# Changes to a minibinder against YbgC

The target is the bacterial acyl-CoA thioester hydrolase YbgC.

Target sequence: MKSSFLEIKIYYEDTDAGGVVYYANYLKYFERARTEYMRENGINVAELASKGTQFVVAQAAVEYRSSAVLGDLLAVETRVSEIGKVSFWFEYEIKRKSDGKLLVTGRTKLACVDSTGRVIRLPSFIKEISTKN

Starting binder sequence: GTFSISVEAPGKSARGRAVWRDGRAIIVLEREDAPPLIRRVEAETQLDVFVAMEALAARYLGLPNDRAGVKVELTKDLN

Co-folded model of the target and the binder:
Amino acid sequence: MKSSFLEIKIYYEDTDAGGVVYYANYLKYFERARTEYMRENGINVAELASKGTQFVVAQAAVEYRSSAVLGDLLAVETRVSEIGKVSFWFEYEIKRKSDGKLLVTGRTKLACVDSTGRVIRLPSFIKEISTKN
Amino acid sequence: GTFSISVEAPGKSARGRAVWRDGRAIIVLEREDAPPLIRRVEAETQLDVFVAMEALAARYLGLPNDRAGVKVELTKDLN
Repeated sequence: MKSSFLEIKIYYEDTDAGGVVYYANYLKYFERARTEYMRENGINVAELASKGTQFVVAQAAVEYRSSAVLGDLLAVETRVSEIGKVSFWFEYEIKRKSDGKLLVTGRTKLACVDSTGRVIRLPSFIKEISTKN
Repeated sequence: GTFSISVEAPGKSARGRAVWRDGRAIIVLEREDAPPLIRRVEAETQLDVFVAMEALAARYLGLPNDRAGVKVELTKDLN
């Protein structure tokens, strides 16, 4: 499936006192990246939420290989890898653009829920992502 | 809602759970050879809960600035 790319520049607010990005910030970078992926595929997550369809993260796995530091420019590559009946997976690779080094990999399982939090079937336009790409 | 975390780092590991209600999460972390850590945090979104759990686990384990070799798994109970 086709990848989406998001650039993220690292500022002081992203880092600890030693200029190294806090672990948990990568989860935020994944969230930005998958939201952008959805937008590029014609899916407005805020609009869907207002209509009673929300995506929630059921599982996340992250592997930290090397740290990003203050001033780095990161590229977050995002793709969809599996689409089930009620859930689908995003996969992420984060590289530093200056040297191409792979810093972090991850995956998130998203489930579709209604406004009451009950798991529902994925809308057909999610399945269309795999046929378009 | 209820959440769980596991963190594997070189020579260290921790597990935890959280309960999230009314904009707050109670996070309990456990590791071998140390007392459990219990913290209450503000969390408006599910992402806030995941971020808080991972950040607290890293501090609890005393993880170095070089994060190489750390693996994290996070789960939200959907039912």

All structures and binding effects here are computational predictions, and none comes from an experiment.

## Trial 1: E54->K

With the change E54->K, affinity for the target will probably fall sharply. In the starting design, our first reference, E54 sits on the binder's first helix, touching target Y23, A24 and Y64 and hydrogen bonding to Y64. Lysine keeps that bond and adds one to the Y23 backbone, but leaves A24. The extra bond may not repay the lost packing and the cost of confining a charged amine among aromatic rings.

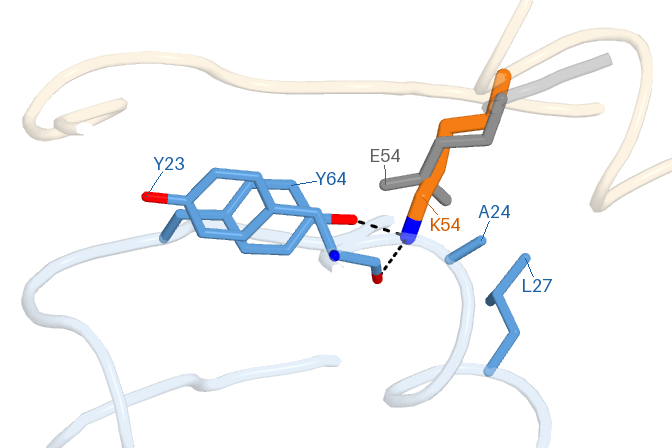
E54->K beside target Y23, A24, L27 and Y64, with the old side chain gray, the new one orange and target residues blue. Each close-up shows one of several predicted models, with close polar atoms joined by dashes; only those that persist from model to model count as bonds in the text.

## Trial 2: L47->D and E54->Y

The prediction for L47->D with E54->Y is a major setback. Binder L47, on the same helix, lies against target L27, K28 and E31, and the short, charged aspartate holds none of them. Tyrosine at 54 touches target Y23 and Y64 but gives up A24 and the hydrogen bond. Binder Q46 and V51 also lose packing, which suggests that the helix sits less snugly, though either change could be responsible.

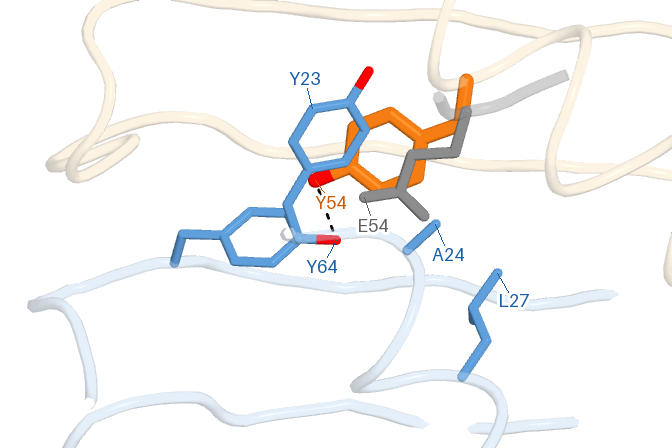
E54->Y with target Y23, A24, L27 and Y64.

## Trial 3: E54->R and A68->D

According to the model, E54->R with A68->D likely has little effect on binding. Arginine preserves the glutamate's contacts and also reaches target L27, so a positive charge at 54 is not ruled out. In the binder loop before strand 5, A68 only grazes the target, while aspartate rests against target R65. The loop makes other new contacts, but binder R67 loses target Y23. Gains and losses may cancel, and the reference stays.

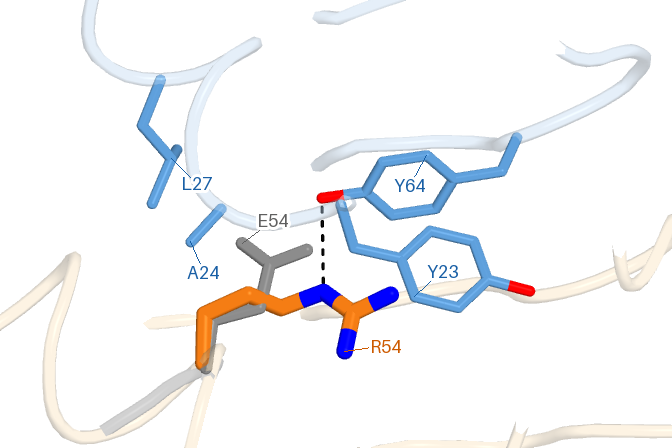
E54->R among target Y23, A24, L27 and Y64.

## Trial 4: N65->G and D66->N

With N65->G and D66->N, predicted binding comes out stronger than for the reference. Glycine gives up the contact of binder N65 with target V20 but keeps the backbone hydrogen bond to target S67. Asparagine at 66, like the aspartate it replaces, only brushes the target.

These contacts do not explain the gain. Glycine may let the loop turn with less strain, or removing a charge may help. Both changes are carried forward in the new reference.

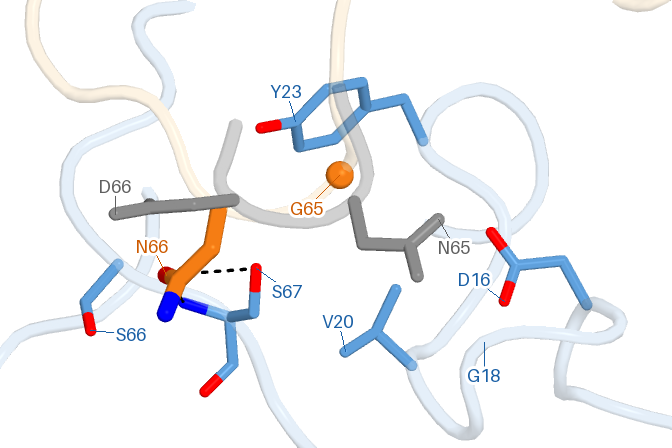
N65->G and D66->N near target D16, G18, V20, Y23, S66 and S67.

## Trial 5: A68->L

The A68->L variant's modelled grip on the target is much looser than before. Binder A68 makes only glancing contact with target Y64 and R65, whereas leucine settles against R65. That looks like added packing, so the contacts leave the drop unexplained. The change is discarded.

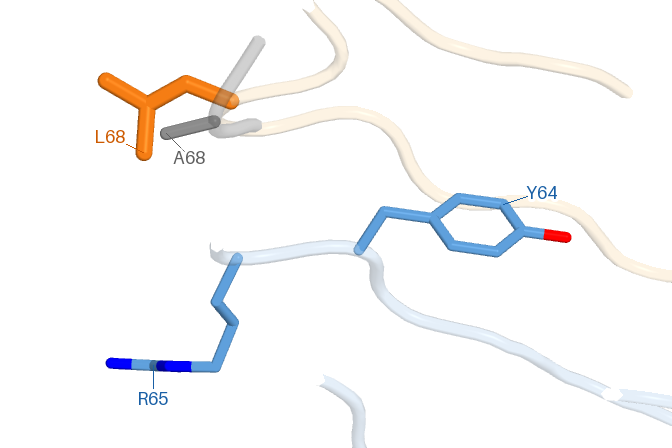
A68->L next to target Y64 and R65.

## Trial 6: E54->M

After E54->M, affinity will probably stay put. Methionine cannot keep the glutamate's hydrogen bond to target Y64, but it still touches target Y23, A24 and Y64 and adds L27. The bond therefore seems dispensable when nonpolar packing takes its place. The reference keeps E54.

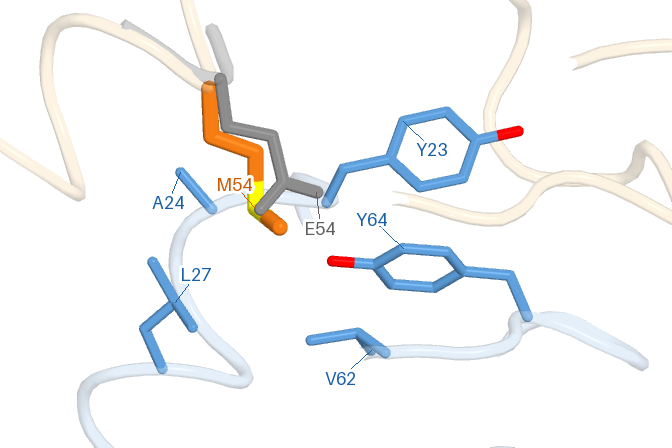
E54->M surrounded by target Y23, A24, L27, V62 and Y64.

## Trial 7: E54->K and K76->P

In summary, E54->K with K76->P is a large predicted setback. The model cannot place this binder reliably, so there are no new contacts to interpret. In the reference, K76 on binder strand 5 forms a backbone hydrogen bond with target A58. Proline lacks an amide hydrogen and fits poorly into paired strands, so it may disturb this pairing. However, lysine at 54 already fares badly alone.

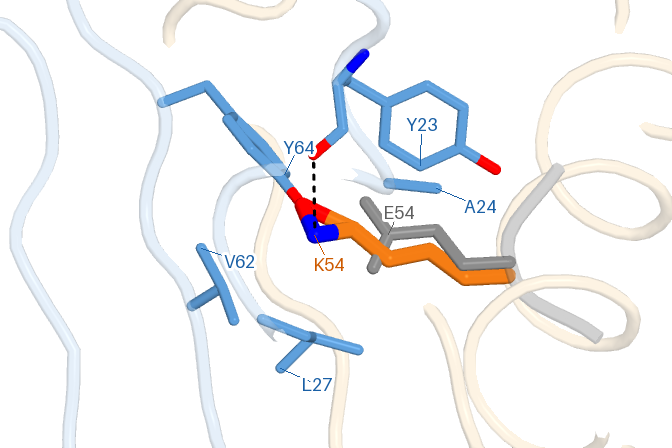
E54->K with target Y23, A24, L27, V62 and Y64.

## Trial 8: L74->V and N79->K

From what the model says, L74->V with N79->K likely weakens binding greatly. Binder L74 has two jobs on strand 5: its backbone pairs with target A60, and its side chain touches target A60 and L27. The shorter valine keeps only the backbone bond. Binder F50 picks up A60, while binder E54 loses its packing against target Y64. Binder position 79 has no lasting contact before or after, making 74 the likelier cause.

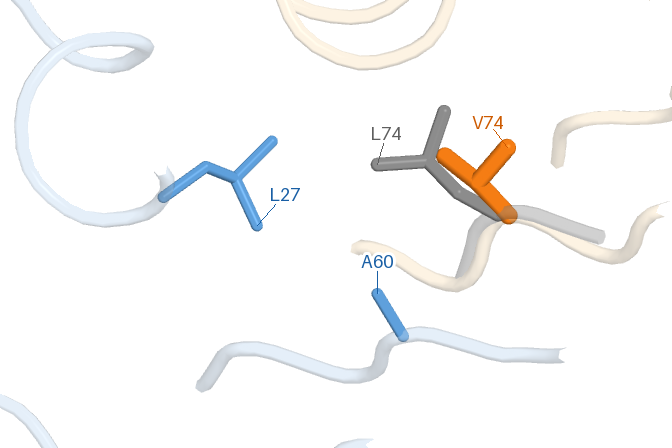
L74->V opposite target L27 and A60.

## Trial 9: F50->Y and L78->F

With F50->Y and L78->F, computed binding is about equal to the reference. Tyrosine keeps the contact of binder F50 with target V57 and adds a hydrogen bond to its backbone. Near the binder's C-terminus, phenylalanine retains the contacts of L78 with target A58 and V119 and extends to V56. There appears to be room for both larger side chains, but the pair brings no clear benefit and is not kept.

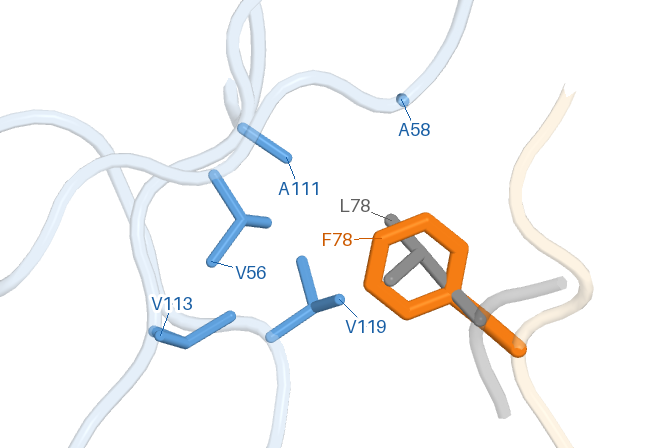
L78->F near target V56, A58, A111, V113 and V119.

## Trial 10: G65->H and N79->F

The variant with G65->H and N79->F is predicted to hold the target more loosely. Binder G65 offers only a backbone hydrogen bond to target S67. Histidine exchanges this for bonds to target D16 and Y23 and contact with G18 and V20, while binder position 79 stays unengaged. Having more contacts does not help here. Perhaps the loop prefers glycine's backbone freedom, although the two changes are not tested separately.

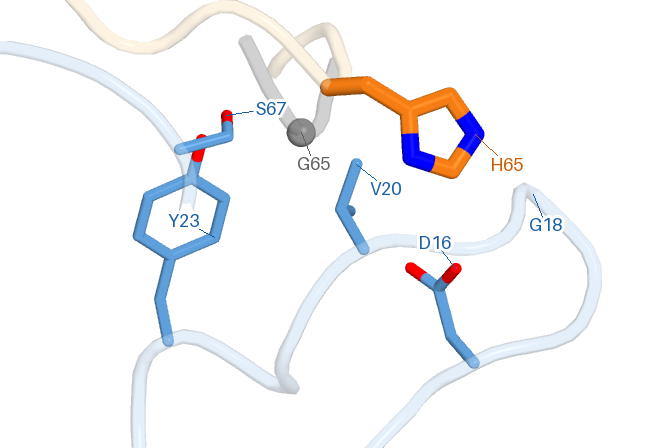
G65->H with target D16, G18, V20, Y23 and S67.

## Trial 11: A68->S and L74->W

Given A68->S and L74->W, affinity will probably hold steady. Serine turns the faint contact at binder position 68 into a hydrogen bond with the backbone of target R65. Tryptophan does both of leucine's jobs, at target L27 and A60, and also reaches V62. Binder Q46, L47 and V51 each lose some packing, which may offset the additions. Neither change is adopted.

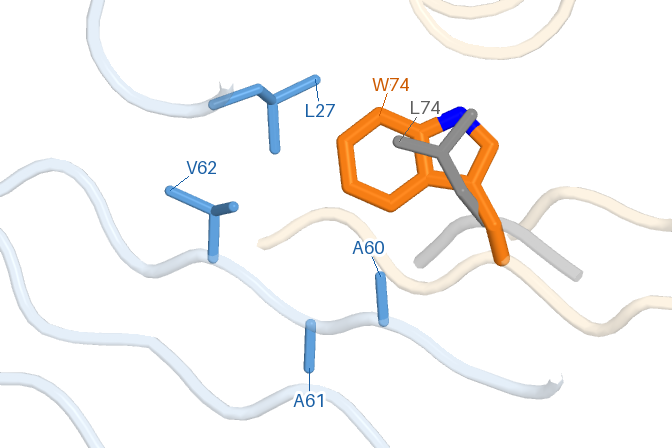
L74->W against target L27, A60, A61 and V62.

## Trial 12: E54->R and P64->M

The computed verdict on E54->R with P64->M is a severe setback. This time arginine touches only target Y23 and Y64, without A24, L27 or the hydrogen bond. The backbone of binder P64 bonds to target Y23 in the reference, but methionine makes no stable contact. Binder L47 and V51 lose packing too. Since arginine is tolerated in trial 3, losing proline's rigidity is a plausible cause, though the surrounding loop also differs between these trials.

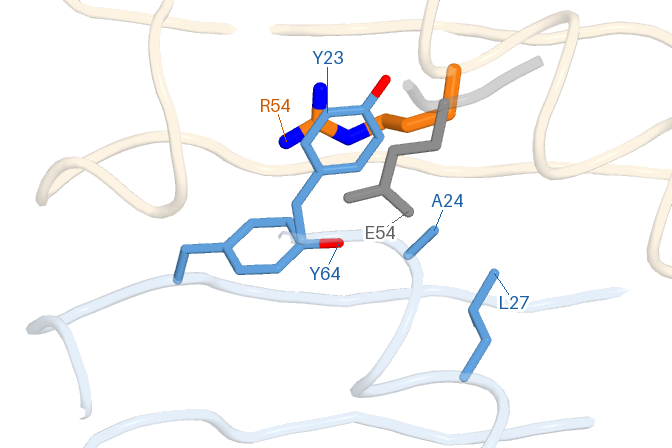
E54->R facing target Y23, A24, L27 and Y64.

## Trial 13: Q46->L and L74->A

The model indicates that Q46->L with L74->A likely diminishes binding by a wide margin. Leucine at binder position 46 touches target V57 and A58 but cannot make glutamine's hydrogen bond to the V57 backbone. Alanine at 74, like valine, pairs with target A60 but loses side-chain contact with it and with L27. Binder V51 also leaves target L27 and K28. Both the missing bond and an underfilled space at 74 could contribute.

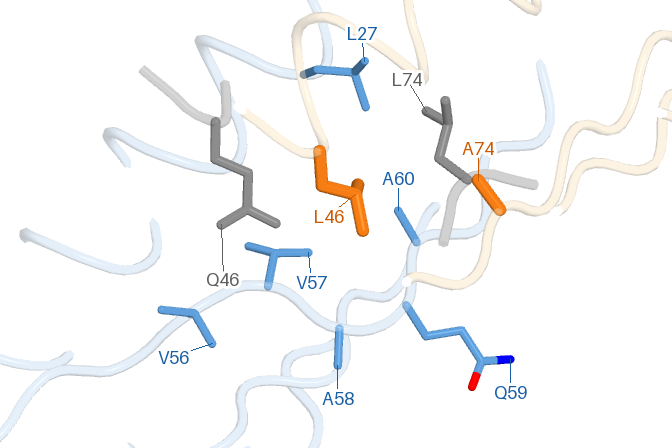
Q46->L and L74->A with target L27 and the stretch from V56 to A60.

## Trial 14: R67->K and A68->F

With R67->K and A68->F, modelled binding comes out level with the reference. Lysine keeps the positive charge of binder R67 and lies more closely against target Y23 and Y64. Phenylalanine, like alanine, only skims target Y64 and R65, so bulk alone seems not to explain the result for leucine at 68. The reference is unchanged.

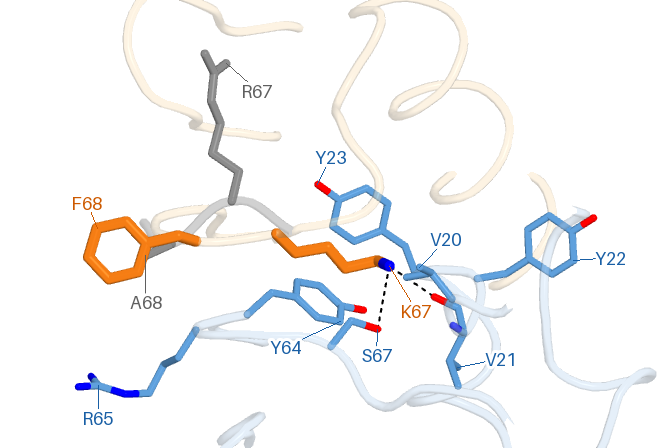
R67->K and A68->F near target V20, V21, Y22, Y23, Y64, R65 and S67.

## Trial 15: E54->V

The E54->V variant's predicted grip is tighter than before. Valine gives up all of the glutamate's contact with target Y64, keeps Y23 and A24, and gains L27. Binder N66 also gains a backbone hydrogen bond to target S67.

A compact nonpolar side chain probably suits this patch because it has no charge to bury and little flexibility to lose. The latter may be its advantage over methionine. E54->V joins the reference.

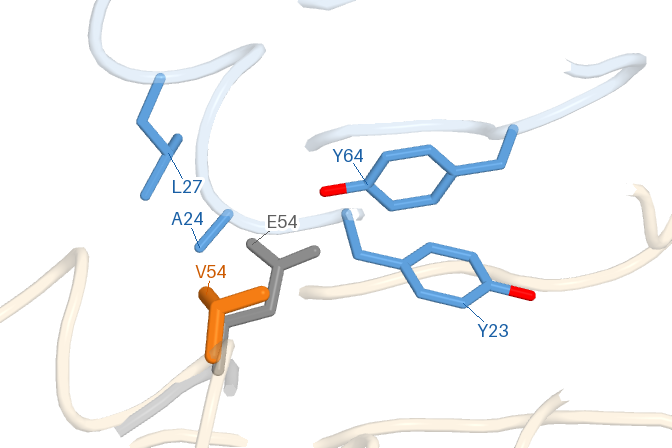
E54->V beside target Y23, A24, L27 and Y64.

## Trial 16: V51->S and L74->F

With V51->S and L74->F, affinity will probably decrease. Binder V51 lies against L27 and K28 on the target's helix, which the small, polar serine only grazes. Phenylalanine at 74 keeps its backbone bond and packing with target A60 but misses L27. Binder F50 gains contact with both L27 and A60, apparently without making up the loss. Neither change is carried forward.

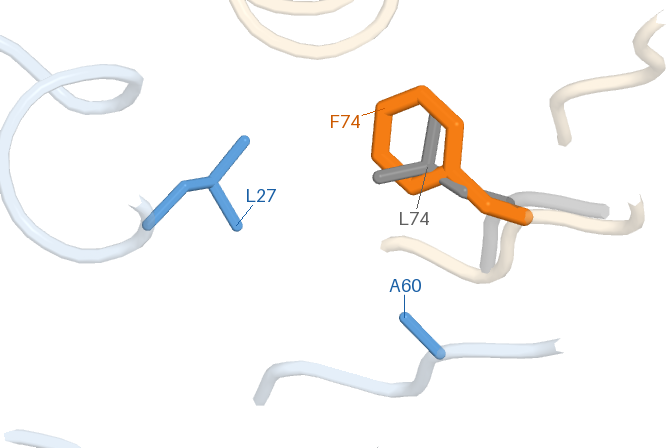
L74->F with target L27 and A60.

## The final design

The best design comes from trial 15. It combines E54->V, N65->G and D66->N, and it is predicted to bind far better than the start, with a confidently modelled interface.

Final binder sequence: GTFSISVEAPGKSARGRAVWRDGRAIIVLEREDAPPLIRRVEAETQLDVFVAMVALAARYLGLPGNRAGVKVELTKDLN

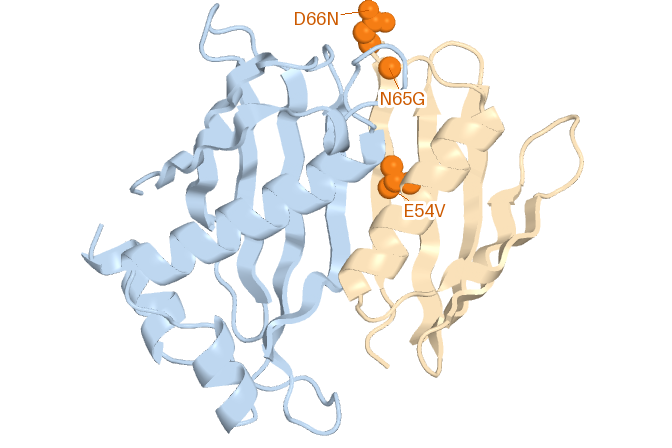
The final complex, with the target pale blue, the binder pale orange and the side chains that differ from the start as orange spheres.

## What this target wants from a binder

The predictions favor a nonpolar helix face over target Y23, A24 and L27, supplied by binder L47, V51, V54 and A58. At 54, valine does best, methionine is neutral and lysine does badly. Every variant that is tolerated there touches both A24 and L27. Further along the interface, binder Q46 and F50 hold target V57. Designs with aspartate at 47, serine at 51 or leucine at 46 lose ground, though each carries another change.

They also favor an unbroken strand, with the backbones of binder G69, V70, V72, L74 and K76 pairing along target Y64, V62, A60 and A58. Proline is best avoided here. Position 74 appears to need a hydrophobic side chain that reaches target L27: leucine and tryptophan do, while alanine, valine and phenylalanine miss it and appear only in poorer designs. Leucine or phenylalanine at 78 covers target A58 and V119.

In the connecting loop, the predictions favor keeping P64, pairing G65 with N66, and avoiding leucine at 68. Extra contacts in this loop are no dependable guide to stronger predicted binding.